# Minibinder against a bacterial Post-SET domain-containing protein: swap notes

Target, Post-SET domain-containing protein (possibly one domain of it): MDSEVRFIYLEVFLVLYPSLFGSDPLFPSALDFEVRAKDETAGSGVFTFRSWQQGEVLARMSGHVIDEVRQHTLQISPDQHNFDPYFSGYFLHSCEPNISLDMNTMLVTALSDIPSHSWLYMDYAETEDYLFKSFPCGCATPSCRGWVYGRLQQPEAELSAEQAGYAGMLGDRS
Starting binder, 65 residues: EEEERRRQERLRQMEALLAEGLKSIEDYQEFQRLMAAQMREGKDKERLEALQRRFEALMAEKAAQ

Structure prediction before any mutation:
């Protein structure tokens, strides 16, 4: 088996998605990404080992399409959610994200230059009408909104926005 | 020295995961994580190829079920 065939073979092996999801040269590779424990508040996130330039496509997402919001889902449409416990279901939230998701093409794109060995952050409010669980935002960015909630969620988030403003300003809880 | 010890520990962990059959998503993810870490170091290529062949044999066995 020549080196080119062996190299391609190794790359397929390290795709984060199980083979039942098919093959795609844009599926995330374990060489580039890792679902990794970050801290007690944030839990796990997606870590990238390589750098990315603004506008570069990082990966194409896959998963099981289901009809409810659960942990590790991302909204495709009001009635369809992509359940992905392998990769994209672990993206962290920031009010100043470094990735953008197109849930029609399933592509993940860099919003800015991303240094190697960085955590990946999306803005959950850009995709989700309803979050599985609303929480105080710990991103500590200048634009922090204080709380993370879906676009159609209001009463509890509104009362907590004043308190979450404190939390978002005082801690790194993303 | 310390890096060599950690490298050999990763190789042993990968072997144990394969021997247990990768029965959960967590085991599958852990095996991939360990293999990727080993490949990024660029050492023990012969060992990694052997582990990969065992992994593929296991996956083919599961697909035939």
């Amino acid at each position: 088996m020549d080196s080119e065939v062996r190299f391609i073979y190794l790359e397929v092996f390290l795709v984060l998605y199980p083979s039942l999801f098919g093959s795609d040269p844009l599926f995330p590779s374990a060489l580039d990404f890792e679902v990794r424990a970050k801290d007690e508040t944030a839990g796990s996130g997606v870590f990238t080992f390589r750098s990315w330039q603004q506008g570069e496509v990082l990966a194409r997402m896959s998963g099981h399409v289901i009809d409810e919001v659960r942990q590790h889902t991302l909204q495709i449409s009001p009635d369809q959610h992509n359940f992905d416990p392998y990769f994209s279901g672990y993206f962290l939230h920031s009010c100043e994200p470094n990735i953008s998701l197109d849930m029609n093409t399933m592509l993940v794109t860099a919003l800015s230059d991303i240094p190697s060995h960085s955590w990946l952050y999306m803005d959950y409010a850009e995709t989700e009408d309803y979050l599985f669980k609303s929480f105080p935002c710990g991103c500590a960015t200048p634009s922090c909104r204080g709380w993370v909630y879906g676009r159609l969620q209001q009463p509890e988030a509104e009362l907590s926005a004043e308190q979450a403003g404190y939390a978002g300003m005082l801690g790194d809880r993303s | 020295e310390e890096e060599e010890r950690r490298r050999q520990e990763r190789l042993r962990q990968m072997e144990a995961l394969l021997a247990e059959g990768l029965k959960s998503i967590e085991d599958y993810q852990e095996f991939q994580r360990l293999m990727a870490a080993q490949m990024r170091e660029g050492k023990d290529k012969e060992r990694l190829e052997a582990l990969q062949r065992r992994f593929e044999a296991l996956m083919a066995e599961k697909a035939a079920q």

The structures and outcomes here are all computed; none has been measured in a laboratory.

The site is a mostly greasy surface on the target. Helices supply Val12, Phe13, Leu14, Ser19 and Tyr90; strands supply Glu34 and Val35; loops supply Glu11, Val15, Leu16, Tyr17, Pro18, Ala30, Leu31, Phe49, Pro85 and Tyr86. Its acids are Glu11 and Glu34. The starting binder has no confidently predicted placement there, so its contacts can't be read at the outset. Each round tests one or more swaps on the running best.

1. Round 1 combines R40F on binder helix 2 with Q52F and E56L on helix 3. All three trade polar or charged side chains for greasy ones, and none of the old residues has a readable contact. The trio underperforms the running best in silico, so the start stays. The new placement is no clearer, and the contacts offer no explanation.

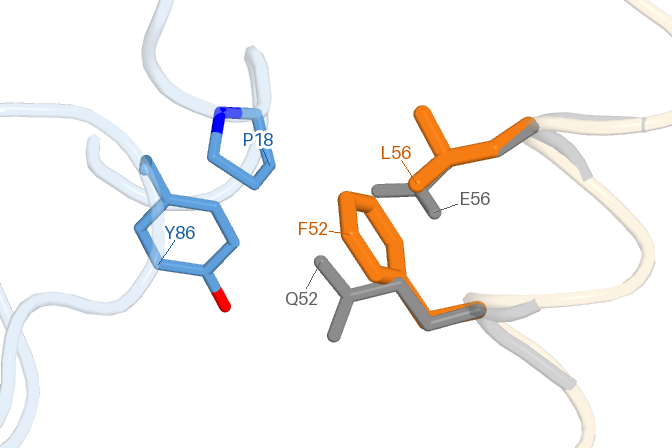
Q52F and E56L near target Pro18 and Tyr86, with the old side chains gray, the new ones orange and the target's residues blue. Only one of the repeated predictions is pictured each time, with dashes for its possible hydrogen bonds; the discussion ignores those that don't recur across predictions.

2. Round 2 is a single swap, E49R, which reverses a charge on helix 3. Glu49 has no dependable contact to lose. In silico the variant matches the running best, which is kept. Arg49 can't be placed with confidence either, so its effect on the interface remains unread.

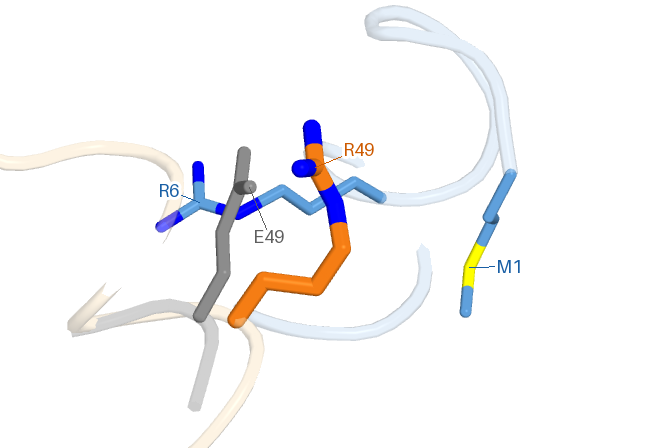
E49R, drawn with target Met1 and Arg6.

3. Round 3 tries R33Y on helix 2, giving up a positive charge for an aromatic ring. Arg33 has no readable partner beforehand. The result is level with the running best in silico, and the swap isn't carried forward. Even so, Tyr33 is now modelled against target Leu16, Ala30 and Glu34, with an H-bond to the backbone of Val35. Visible contacts alone evidently don't guarantee a better prediction.

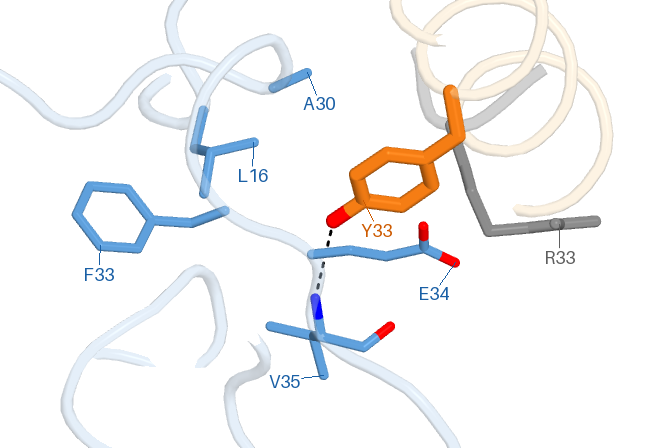
R33Y beside target Leu16, Ala30, Phe33, Glu34 and Val35.

4. Round 4 brings together R40W on helix 2 and Q52Y and F55L on helix 3. Again, no old contact is clear. This set underperforms in silico and is dropped. No new contact can be trusted, so the cause stays open, as does each swap's share in it.

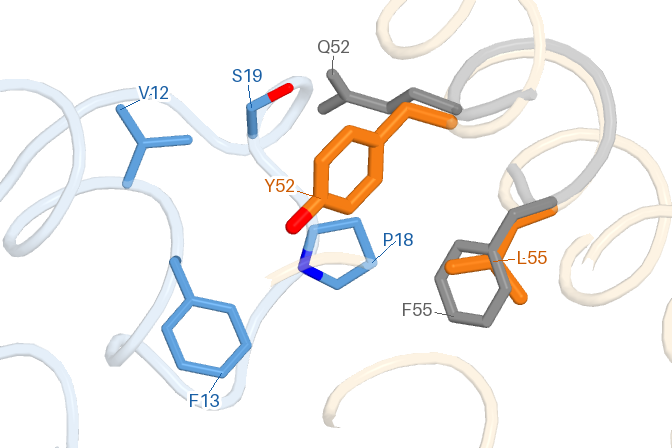
Q52Y and F55L near target Val12, Phe13, Pro18 and Ser19.

5. Round 5 puts proline into helix 3 with E56P. Glu56 has no confident partner at this stage. The variant neither outperforms nor underperforms the running best in silico, and the start remains in place. Pro56 has no reliable contact, so this says little about the position.

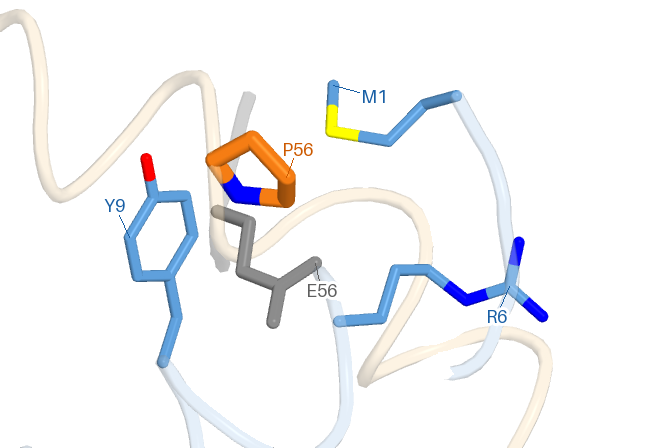
E56P, drawn with target Met1, Arg6 and Tyr9.

6. Round 6 trims a large aromatic on helix 3 to a methyl group: F55A. Phe55 has no readable contact. The variant outperforms the start in silico and becomes the running best. The binder now has a readable pose, yet Ala55 itself has no lasting contact with the target. The gain can't be traced to a contact made by this residue.

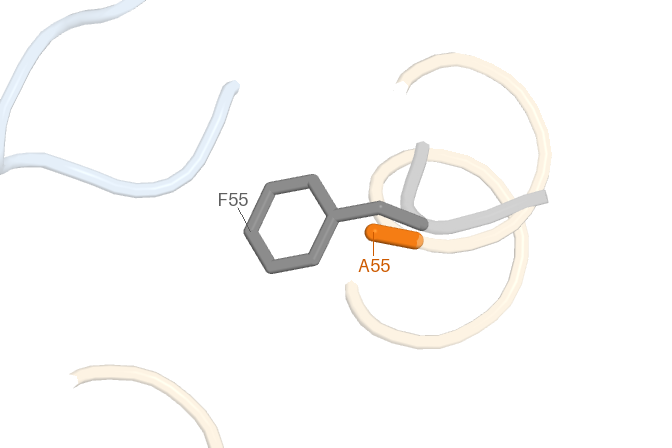
F55A, with no target residue close enough to be drawn.

7. Round 7 removes one hydroxyl from helix 2 with Y28F. In the running best, Tyr28 H-bonds to the backbone of target Tyr17 and packs against Pro18 and Tyr86. Phe28 underperforms in silico, and Tyr28 stays. The pose shifts, leaving Phe28 against target Phe13. Phenylalanine can't replace the hydroxyl's H-bond, which probably contributes to the loss.

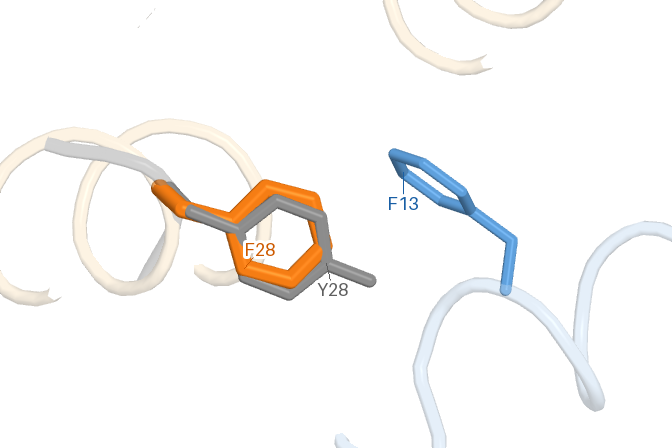
Y28F near target Phe13.

8. Round 8 shortens a helix 2 side chain with M39A. Met39 lies against target Leu10, Glu11, Leu14 and Leu31. The swap matches the running best in silico, which is retained. Ala39 keeps only a marginal touch on Leu14, while binder Gln52 gains Phe13 and Glu56 gains Pro18. Those new contacts may offset the lost methionine surface.

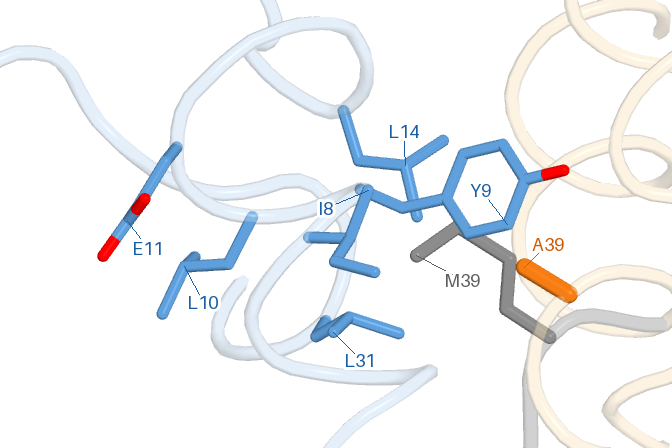
M39A beside target Ile8, Tyr9, Leu10, Glu11, Leu14 and Leu31.

9. Round 9 repeats M39A alongside Q29V and E41D, all on helix 2. Gln29 H-bonds to the backbone of target Pro85, Met39 has the contacts just described, and Glu41 has no steady partner. Together they underperform in silico and are set aside. The confident pose disappears. Losing the Gln29 H-bond may matter, but the set doesn't isolate it.

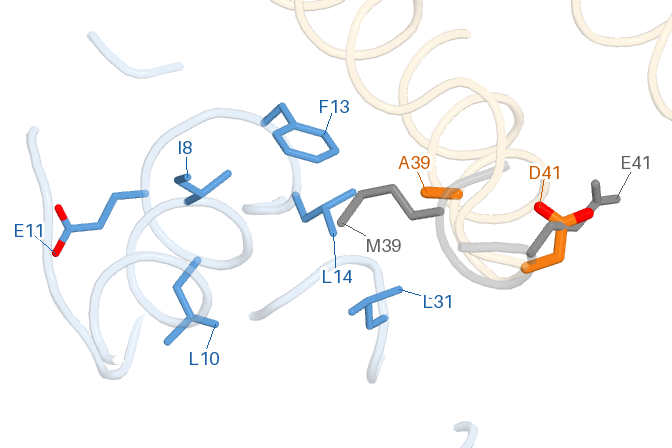
M39A and E41D near target Ile8, Leu10, Glu11, Phe13, Leu14 and Leu31.

10. Round 10 places proline on helix 2 with I25P. Ile25 packs against target Pro85 and Tyr86. The variant outperforms its parent in silico and is carried forward. Pro25 covers the same two residues, so nonpolar contact is preserved. That explains why the swap is tolerated, not clearly why it gains; elsewhere, Gln52 adds an H-bond to the backbone of Phe13.

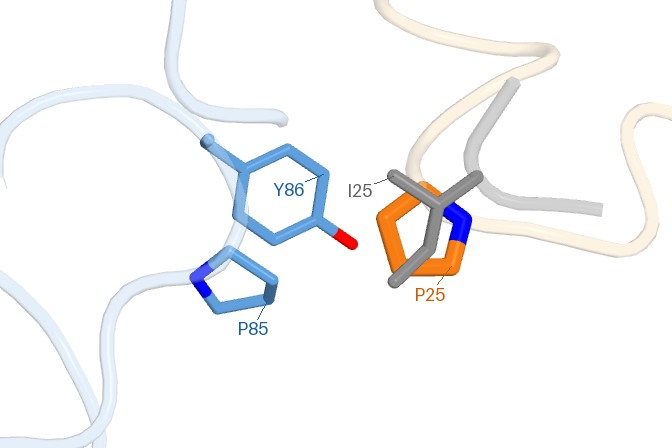
I25P against target Pro85 and Tyr86.

11. Round 11 joins Q29V and A36G on helix 2 with Q52R and L58A on helix 3. Gln29 packs on target Val35 and H-bonds to the backbone of Pro85; Ala36 meets Ala30; Gln52 packs on Leu10 and Phe13 and H-bonds to Phe13's backbone; Leu58 has no steady contact. The set outperforms in silico and becomes the running best. Val29 packs on Val35 and Tyr86, Arg52 on Leu10 and Leu14, and Gly36 only grazes Ala30 and Leu31. Ala58 remains without a steady contact. Binder Arg40 also gains a salt bridge with target Glu34, a plausible help, though no single swap earns the credit.

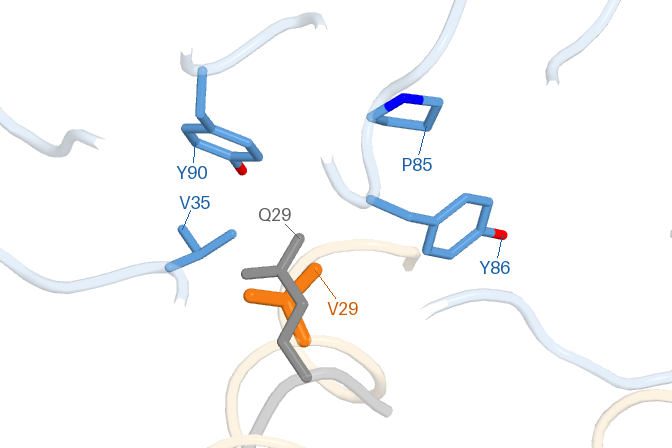
Q29V near target Val35, Pro85, Tyr86 and Tyr90.

12. Round 12 revisits E49R, now with a readable interface. Glu49 packs against target Leu10. The swap underperforms in silico, so Glu49 stays. Arg49 moves to Phe13, while binder Met39 loses Glu11 and Lys45 loses Phe7. The new charge finds no salt bridge, which may be why it brings no advantage here.

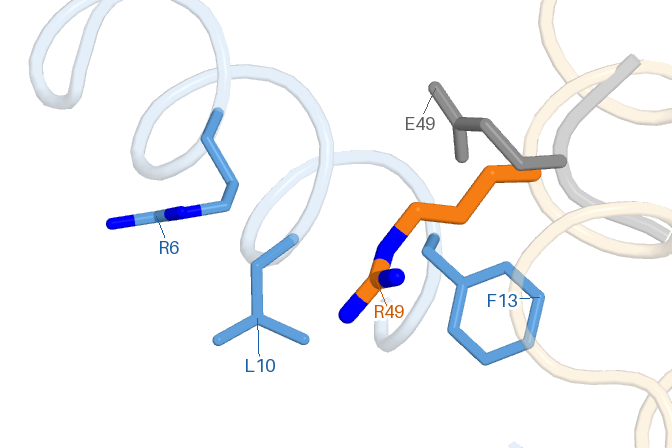
E49R beside target Arg6, Leu10 and Phe13.

13. Round 13 combines Q8R on helix 1, Q32F on helix 2 and K45P on helix 3. Gln8 has no steady contact, Gln32 H-bonds to the backbone of target Val15, and Lys45 packs on Phe7 and forms a salt bridge with Glu11. The trio falls far below the running best in silico and is rejected. Arg8 still lacks a steady partner, Phe32 only skims Val15 and Ala30, and Pro45 rests on Tyr9. Neither Phe32 nor Pro45 can replace the lost polar interactions, a likely part of the drop.

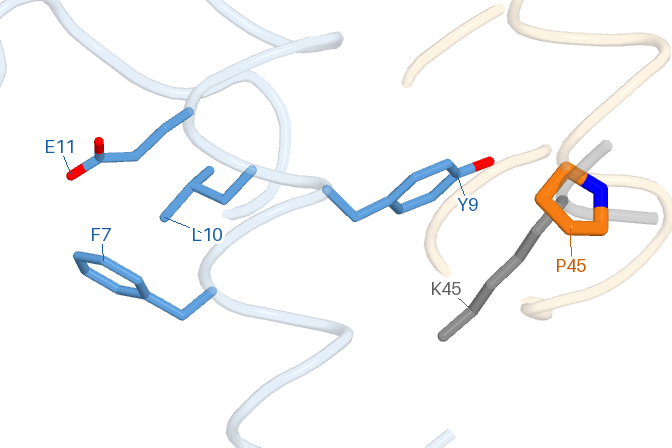
K45P near target Phe7, Tyr9, Leu10 and Glu11.

14. Round 14 makes R33A and M39G on helix 2 and E56Y on helix 3. Arg33 packs on target Glu34, Met39 covers Leu10, Glu11, Leu14 and Leu31, and Glu56 packs on Pro18 and Ser19 with H-bonds to Ser19's side chain and backbone. The variant greatly underperforms in silico and goes no further. No confident pose survives. Removing charge and nonpolar surface together may be costly, but the shares can't be separated.

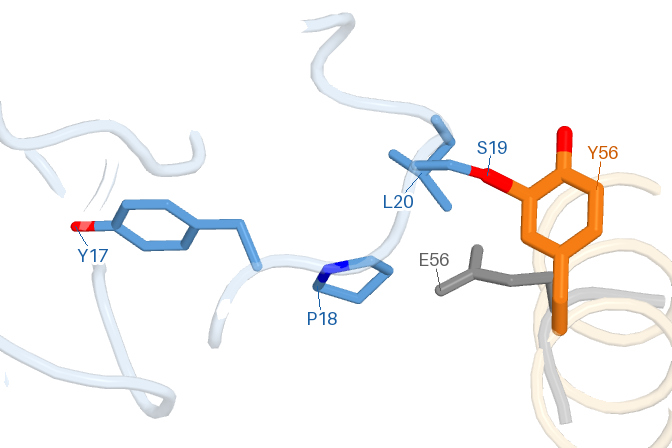
E56Y beside target Tyr17, Pro18, Ser19 and Leu20.

15. Round 15 groups Y28E and R40Y on helix 2 with E46R and R53Q on helix 3. Tyr28 packs on target Tyr17, Pro18 and Tyr86. Arg40 H-bonds to Ala30's backbone, pairs with Glu34 and packs on Phe49. Glu46 barely reaches Phe7, and Arg53 sits near the like-charged Arg6. In silico the set trails the running best by a wide margin and is discarded. The pose is no longer confident. A charge at an aromatic contact and the loss of Arg40's positive charge both look unfavorable, though neither is isolated.

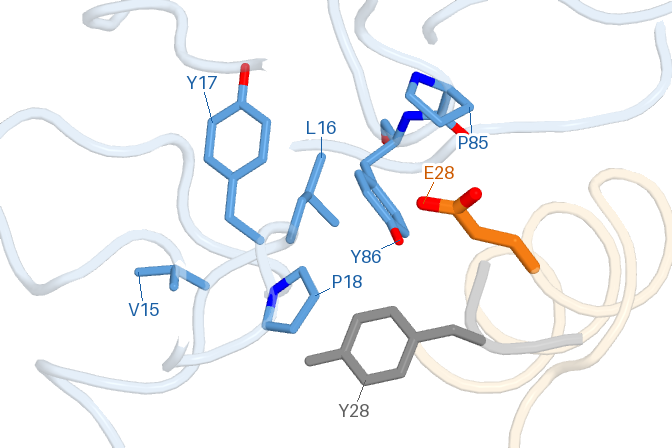
Y28E near target Val15, Leu16, Tyr17, Pro18, Pro85 and Tyr86, with the variant laid onto the earlier pose.

16. Round 16 tests L18I on helix 1, Y28F on helix 2 and E49R on helix 3 together. Leu18 has no steady contact, Tyr28 packs on target Tyr17, Pro18 and Tyr86 without an H-bond, and Glu49 packs on Leu10. The combination outperforms in silico and becomes the running best. Ile18 still has no steady contact, Phe28 keeps all three of its predecessor's neighbors, and Arg49 packs on Phe13 and now pairs with Glu11. Opposite charges plausibly help, but the gain belongs to the set.

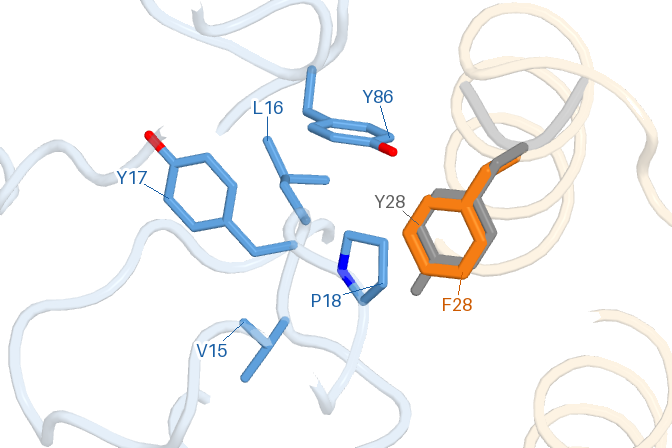
Y28F beside target Val15, Leu16, Tyr17, Pro18 and Tyr86.

17. Round 17 changes the same helix 2 position alone, with F28N. Phe28 packs on target Tyr17, Pro18 and Tyr86. The swap underperforms heavily in silico, and Phe28 stays. Asn28 retains only Tyr86, and binder Gln32 loses its H-bond to Phe13's backbone. A small polar side chain is probably a poor substitute for an aromatic ring here.

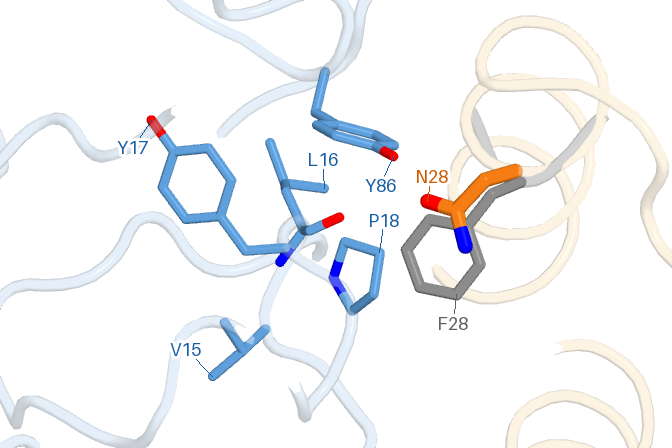
F28N near target Val15, Leu16, Tyr17, Pro18 and Tyr86.

18. Round 18 takes the charge off helix 3 position 52 with R52Q. Arg52 packs on target Phe13 and H-bonds to the backbones of Val12, Phe13, Val15 and Tyr17. Gln52 underperforms in silico, leaving Arg52 in place. It still packs on Phe13 but loses those H-bonds, and binder Arg49 loses its salt bridge with Glu11. The lost polar contacts are the likely reason.

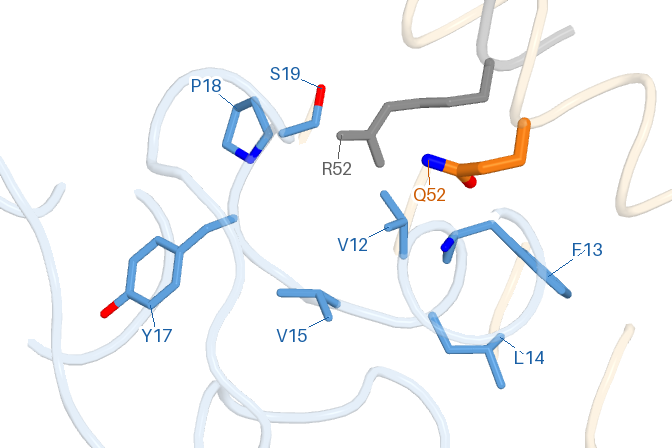
R52Q beside target Val12, Phe13, Leu14, Val15, Tyr17, Pro18 and Ser19.

The overall best is the design from round 16. It far outperforms the start in silico, with a confidently predicted interface.

Final binder: EEEERRRQERLRQMEALIAEGLKSPEDFVEFQRLMGAQMREGKDKERLRALRRRAEAAMAEKAAQ

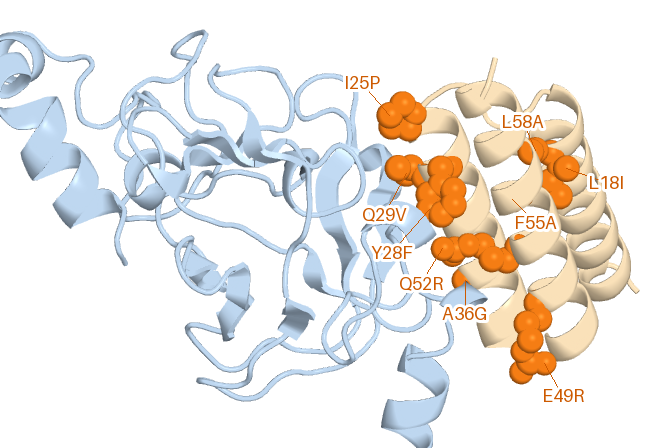
The whole final complex, with the target pale blue, the binder pale orange and side chains that differ from the start as orange spheres.

What this target wants from a binder

The predictions favor an aromatic ring at position 28, against target Tyr17, Pro18 and Tyr86. Tyrosine is preferable when its hydroxyl has an H-bond to keep; phenylalanine fits when it doesn't. Asparagine is a clear loss, and glutamate appears only in a failed set. Next door, proline at 25 suits Pro85 and Tyr86. Val29 packs well in the final design, but its own effect is unproven.

Arginine is favored at 52, where it reaches several backbone positions and Phe13. Arg40 pairs with Glu34, and every set replacing it with an aromatic residue loses. Arg49 can pair with Glu11, but its value depends on the surrounding design. Lys45 and Glu56 also have useful predicted contacts, though their separate contributions remain uncertain.

Met39 supplies nonpolar cover over Phe13, Leu14 and Leu31, yet alanine alone is tolerated in an earlier background. Alanine at 55 helps without touching the target, so not every gain is an interface contact. The main things to avoid are polar replacements at 28 and giving up Arg52; broad swaps that remove several anchors at once also fare badly.